A minibinder for the clathrin heavy chain of Kingdonia uniflora

The surface this binder covered on the clathrin heavy chain of Kingdonia uniflora was built mostly from helices, with leucines and other hydrophobic residues lying among lysines and acidic side chains. The binder, a 78-residue miniprotein, laid its first two helices across it.

The target sequence was: MQNCKLIDLVVSSTTLAESKSRGQVVAAFKGFMAPDLPHKLIELLEKIVFQNPTFSGSFDLETLLLVTTFKVDVSRVMDYINRLDNFDGSDFGEIAVKAQLYEEALAVFKKFNLNVQAVNVLLYNIQSIKRVVKFAFLVEEDAVWSLLANAQHEAGMVDDAIELFMRLKPA

The starting binder was: SKEALILALQIELASRYLEYMERGRGNRPVRRGILFAQADYLDEFLEAAADIEEATEEGLREVIRKFDEAVAEIAREN

Structure prediction before any mutation:
């Protein structure tokens, strides 16, 4: 724990909040004896990322907060996805899919307008053509229409595909 | 204490990630590889630390060593 670079970042962050020293920050961490140890890193990173203007917008720190949160406390992930902008949506969405966090992956892909990847999650992981239809009407992209039409064809939903084209004017 | 040791090693894994990402600045394939490696080895770290009585310093340091080796290989390939 001594001389940890990450602890130095925390001290810098708490100095902006005044009256705290490295010793006080380290002492606060030592007061934790509980099985919440993984959550301590999340709390540390959250303070650095959101409460310190010097480190605001850091790709590396925001990505570290997200990856750590995916593994430790999934309940916080959606909040951070909505609040953070400095991470790679394609890479992080793939990490979320590998972790079987499909709703979180979908949110990431939507946030970064990675609409083909969003449809692929809906089709092959969440397995909901209904949600693909809703998404297709929202984004109105040719690639998404093509994926939906193909999925409906493969599922034997030919009448639904025809009804969709009849309701939409071809480009 | 063992809890403090585990937290220190978790912070060490995070700190190595930050160092490697800084060294890889400007090299997107390397930084992407480091991110995926962090995701994999954090998972392994948390599994090895899940039962505090079964967790060992040697086992947790082995995870960190594997992460270092994975990053070194990523750097050689790019």

All structures and binding outcomes here were computed, and none was measured. A script chose the swaps, and each variant was built on the baseline, meaning the best design up to that point, and compared with it.

The P29S variant, in the binder's second helix, was predicted to bind better than the starting design. Neither proline nor serine made steady contact with the target. Elsewhere, binder Y17 gained a hydrogen bond to target T63 and binder R31 met target F59, while binder L35 left T63. Proline constrains the backbone, so removing it may have let the helix settle differently. S29 joined the baseline.

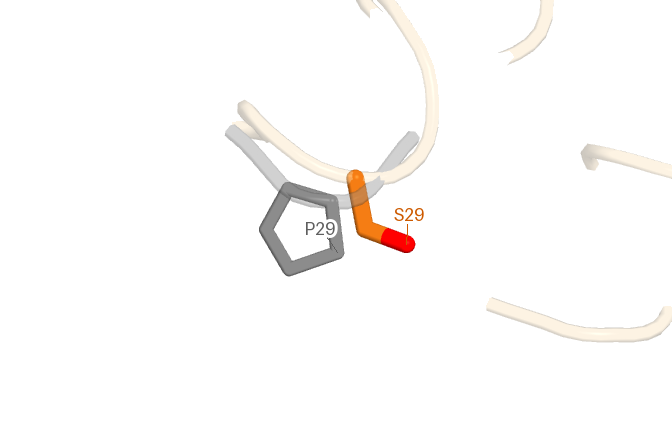
P29S, with no target residue near enough to draw; in the close-ups, old side chains are gray, new ones orange and target residues blue. Throughout, dashed lines are the polar contacts of just the one model drawn; only those that persist from model to model count as bonds in the text.

Next came L35Q, also in the second helix, which lowered the predicted affinity sharply. The leucine had nestled against target V67, F92 and I95, and with glutamine the model could not place the binder reliably. A polar amide was probably a poor partner for that hydrophobic cluster. L35 stayed.

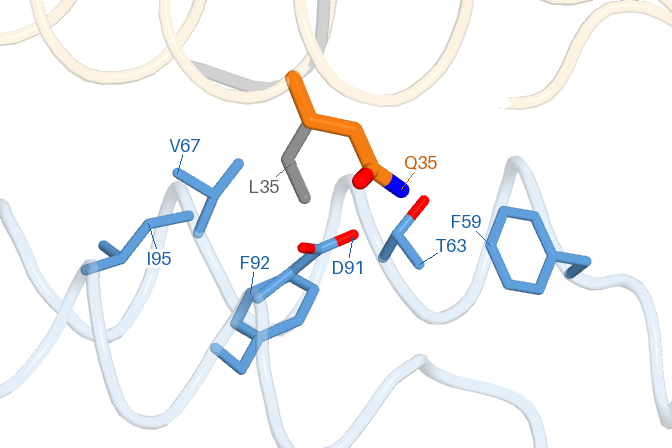
L35Q laid onto the earlier pose, with target residues including V67, F92 and I95.

With E22V and L42E together, the binder was expected to hold the target much more weakly. E22, in the first helix, had sat near the like charge of target D60, and L42, in the second, had rested against target T68 and K71. No dependable pose emerged. Putting a charge in place of the leucine may have been costly, but the effects could not be separated, and neither swap was kept.

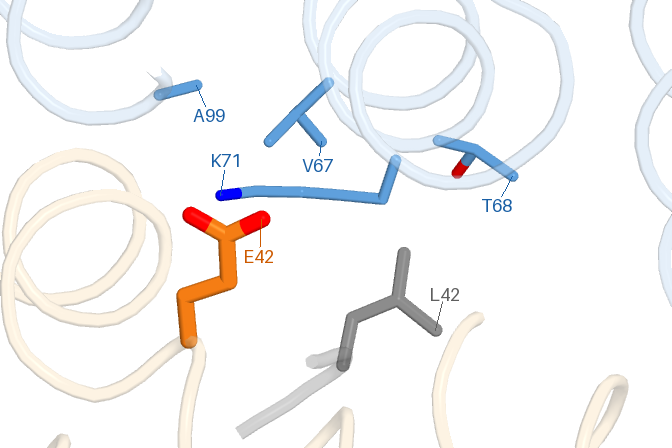
L42E laid onto the earlier pose, with target V67, T68, K71 and A99.

Under E22Y alone, the modelled interface became weaker. The swap removed the negative charge near target D60, but the tyrosine only grazed that residue. Relieving an apparent repulsion was not enough, and the contacts did not explain the loss. E22 remained.

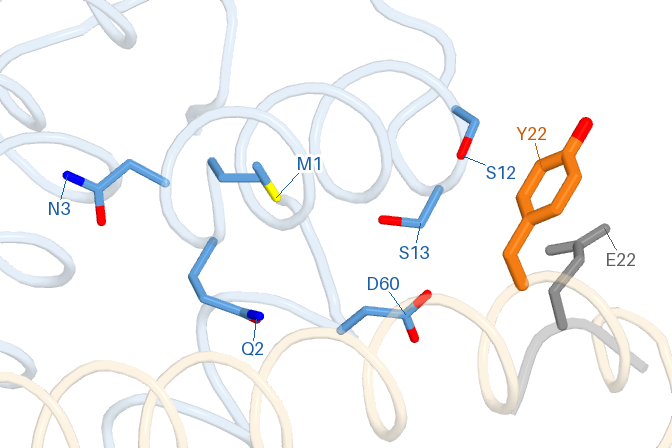
E22Y with target D60 and residues near the start of the target chain.

The variant combining E3S and L35Y looked, in the prediction, like a far worse binder. E3, early in the first helix, had touched target L37, and L35 had sat against target V67, F92 and I95. The resulting pose was too uncertain to read. Tyrosine may have been too bulky or too polar for the cluster, though the shorter residue at position 3 could also have mattered. Both were discarded.

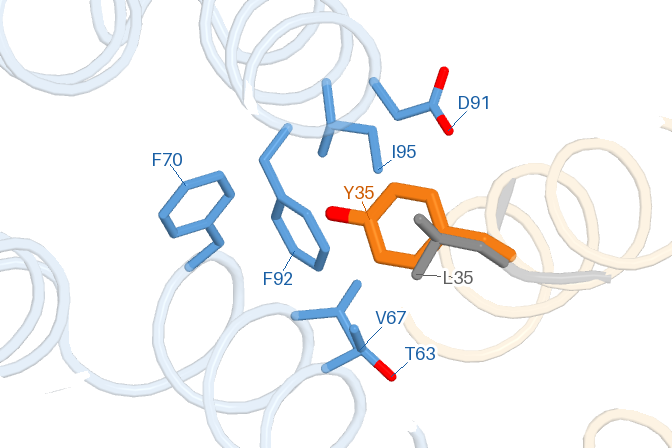
L35Y laid onto the earlier pose, with target residues including V67, F92 and I95.

According to the model, Q10E with Q38Y likely enhanced binding. In the first helix, E10 lay against target L41 as the glutamine had. In the second, Q38 had only brushed target L64 and V67, whereas Y38 pressed against both and hydrogen-bonded to target T68. The pose shifted: binder L7 reached target H39 and L41, and binder L18 reached target L9, while the binder's E3, Y17 and M21 lost their links to L37, T63 and F59, respectively. A ring with a hydroxyl tip plausibly suited this mixed patch, though it was not tested alone. Both swaps entered the baseline.

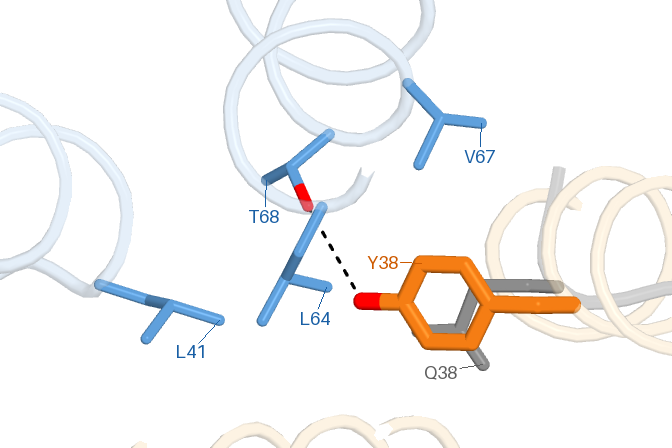
Q38Y with target L41, L64, V67 and T68.

The R32K and L35I variant was judged a much poorer binder by the model. R32, in the second helix, had formed salt bridges with target D91 and E94. The binder now took a different pose, with K32 bridging to target D88 and D91 and touching F59. I35 lay against target D60, T63 and L64, away from V67, F92 and I95. Both swaps were chemically conservative, which suggested that shape and reach mattered here as well as charge and hydrophobicity. Neither was retained.

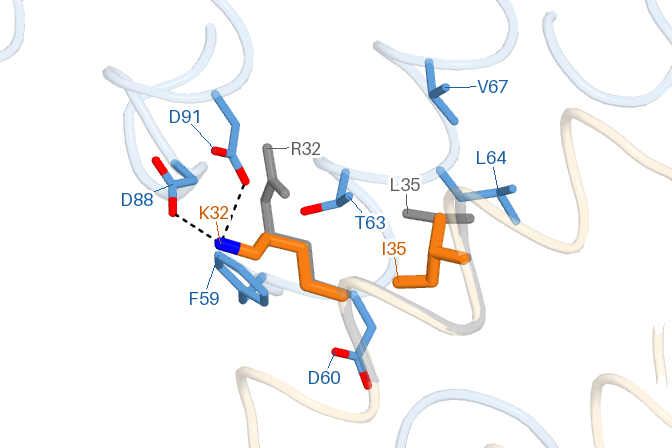
L35I and R32K with the old binder laid onto the new pose, showing target residues including D60, T63, L64, D88 and D91.

Then came M21R, late in the first helix, which reduced the computed affinity. The methionine had scarcely reached target D60, and the arginine formed a salt bridge with it. As the pose shifted, binder I11 met target F29 and binder E12 paired with target R22, but binder L18 left target L9. Binder R25 and R31 had already paired with D60 in the starting design, so another arginine may have added little to offset the movement. M21 stayed.

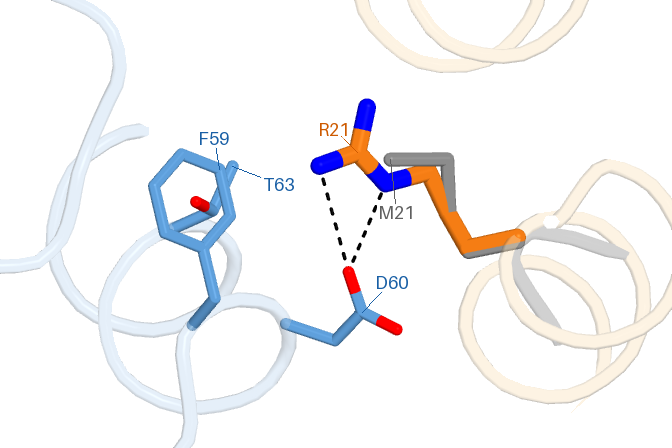
M21R with the old binder laid onto the new pose, showing target F59, D60 and T63.

With A8I and S15Y, both in the first helix, the predicted grip on the target loosened. A8 had made no steady contact, and I8 found target F29. S15 had skimmed target L9, and Y15 merely skimmed L6. The pose moved, bringing binder M21 against target D60 but taking binder L18 off target L9 and binder L35 off target V67 and F92. The extra bulk may have levered the binder away from more useful contacts. The pair was dropped.

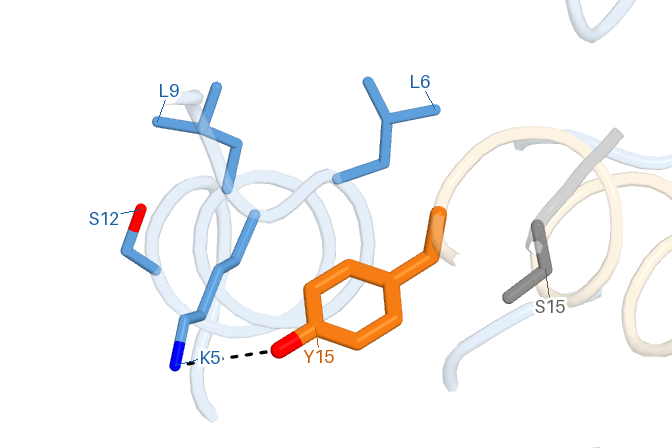
S15Y with target K5, L6, L9 and S12.

Under E10L and Y17F, the computed interface became stronger. L10 kept the contact with target L41 and added P38. F17, further along the first helix, kept target L64 and added T63. Binder E3 and I6 came to rest on target L37 and binder M21 on target D60, while L7 left target H39 and L41 and L18 left target L9. Shedding a charge and a hydroxyl probably suited these largely nonpolar surroundings, although the credit could not be divided. Both went into the baseline.

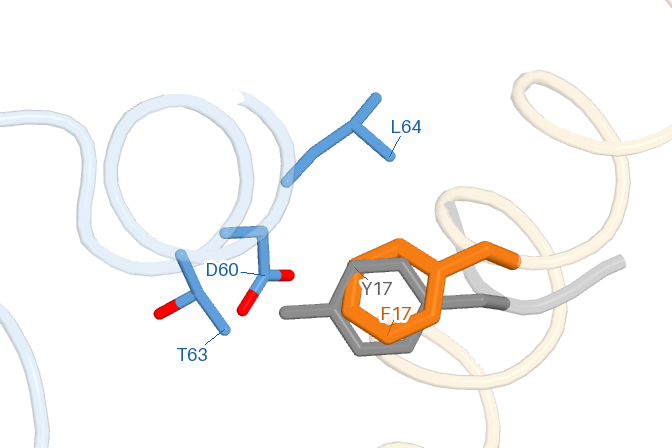
Y17F with target D60, T63 and L64.

The S15I and L42Q variant looked far weaker in the model. In the baseline, S15 hydrogen-bonded to the backbone of target L6. Isoleucine could not do that and touched target I7 instead. Q42 hydrogen-bonded to target T68 but lacked the leucine's contact with K71. The pose shifted, separating binder L10, I11 and A14 from target P38, L6 and L41, respectively. The new hydrogen bond apparently could not repay that lost packing, and neither swap was kept.

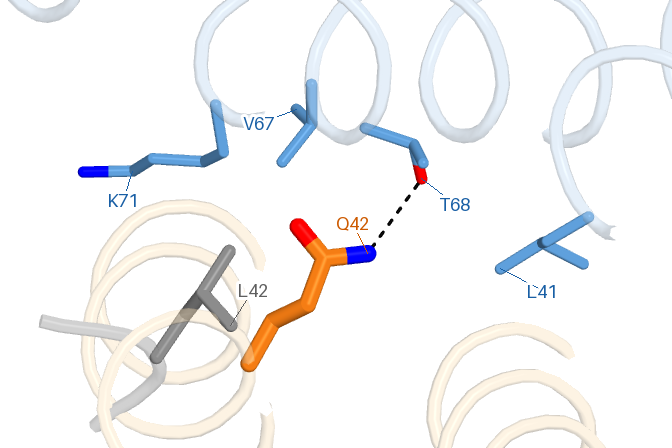
L42Q with target L41, V67, T68 and K71.

From what the model said, E3Y with R32V likely diminished binding by a wide margin. Y3 still lay against target L37, now joined by binder L7. V32 still touched target D91 but could not form the arginine's salt bridges to D91 and E94. Binder R25 also lost its bridge to target D60, and binder A14 left target L41. The missing charge pairs were a plausible cause, though not an isolated one. The baseline stood.

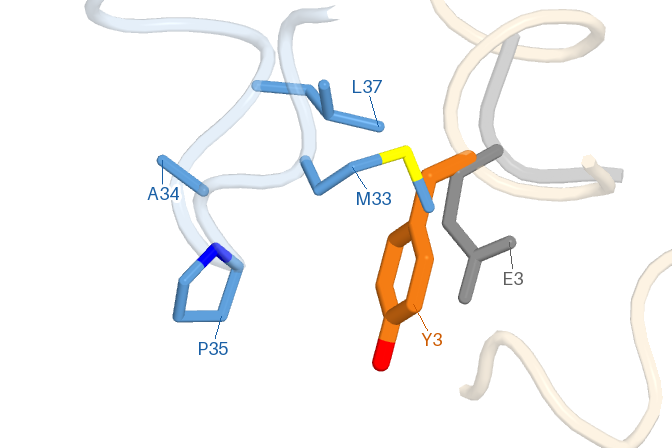
E3Y with target M33, A34, P35 and L37.

The Y38S and L42P variant was rated far below the baseline in predicted binding. Serine gave up the tyrosine's packing and its hydrogen bond to target T68, only just reaching V67 and K71. Proline, which tends to disrupt helices, made no steady contact. In the shifted pose, binder L7 met target L37 and binder A39 met target I95, but binder L10, I11 and A14 again lost contacts. Stripping neighboring anchors from the second helix seemed to unsettle the first as well. Both swaps were rejected.

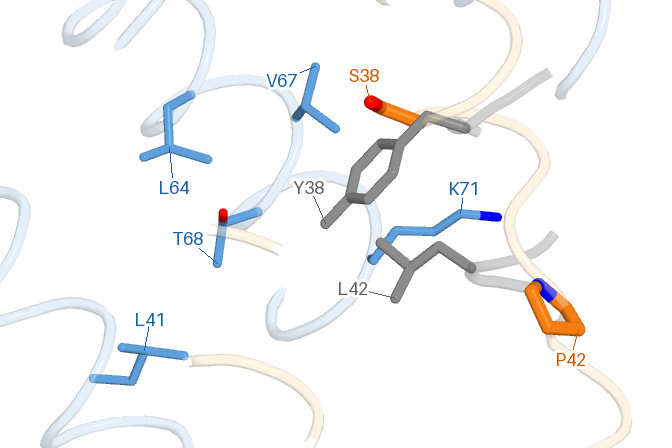
Y38S and L42P with target L41, L64, V67, T68 and K71.

Next, E3Q with F17V cut the predicted affinity steeply. Q3 had only a glancing contact with target L37, and V17 kept target L64 but no longer reached T63. Binder F36 gained target K98, while binder R25 lost its bridge to target D60 and binder L35 left target D91 and F92. Valine may have been too small to stand in for the ring, though the change at position 3 could have contributed. Neither was carried forward.

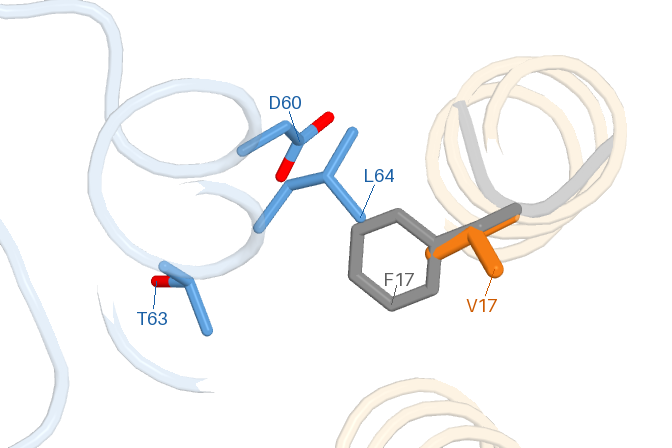
F17V with target D60, T63 and L64.

With L18Y, the target was expected to be held about as tightly as before. The leucine had touched target K5, D60, L61 and L64, and the tyrosine retained D60 and L61. Binder R31 gained target F59, while binder R25 lost its bridge to target D60. The position seemed to tolerate a ring without profiting from it, and L18 stayed.

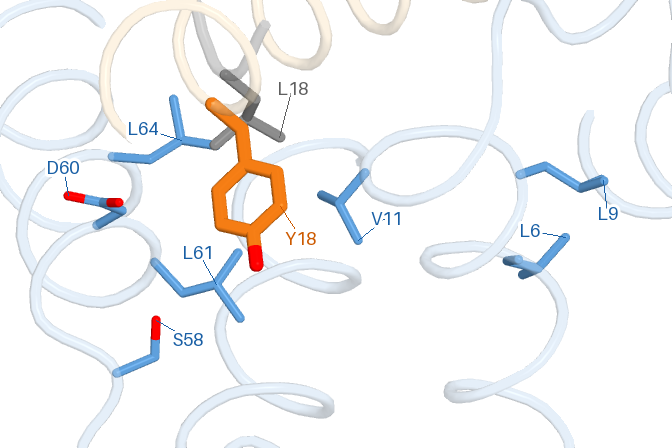
L18Y with target residues including D60, L61 and L64.

The best design overall carried P29S, Q10L (by way of glutamate), Y17F and Q38Y. It was predicted to bind far better than the start, with a confidently modelled interface.

Its sequence was: SKEALILALLIELASRFLEYMERGRGNRSVRRGILFAYADYLDEFLEAAADIEEATEEGLREVIRKFDEAVAEIAREN

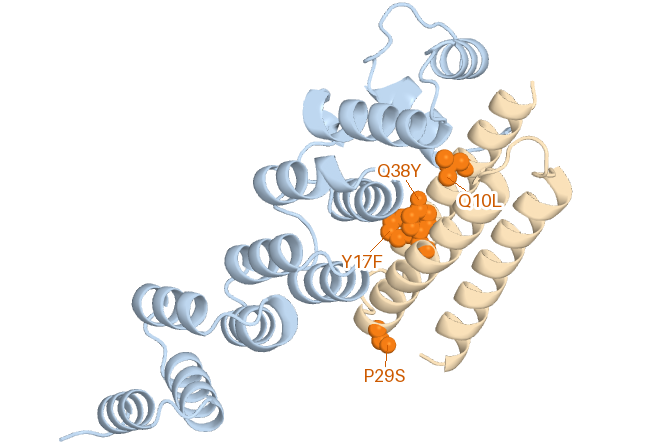
The final complex, with the target in pale blue, the binder in pale orange and side chains that differ from the start as orange spheres.

Taken together, the predictions favored a hydrophobic center with charge pairs around it. On the binder's first helix, that meant leucine at 10 against target P38 and L41, phenylalanine at 17 against target T63 and L64, and leucine or tyrosine at 18. A small serine at 15 could hydrogen-bond to the target backbone. On the second helix, the predictions favored leucine at 35 against target V67, F92 and I95, tyrosine at 38 reaching target L64, V67 and T68, and leucine at 42 beside target T68 and K71. They also favored arginine at 32 facing target D91 and E94, and serine over proline at 29. Many of these preferences rested on paired swaps, with leucine at 35 having the most direct support.

The predictions argued against replacing L35, putting polar residues or proline at 42, shrinking the rings at 17 and 38, or adding bulk at 8 and 15 together. They also discouraged tuning charges around target D60 by eye, since both adding a salt bridge and removing a like charge there weakened the modelled binding.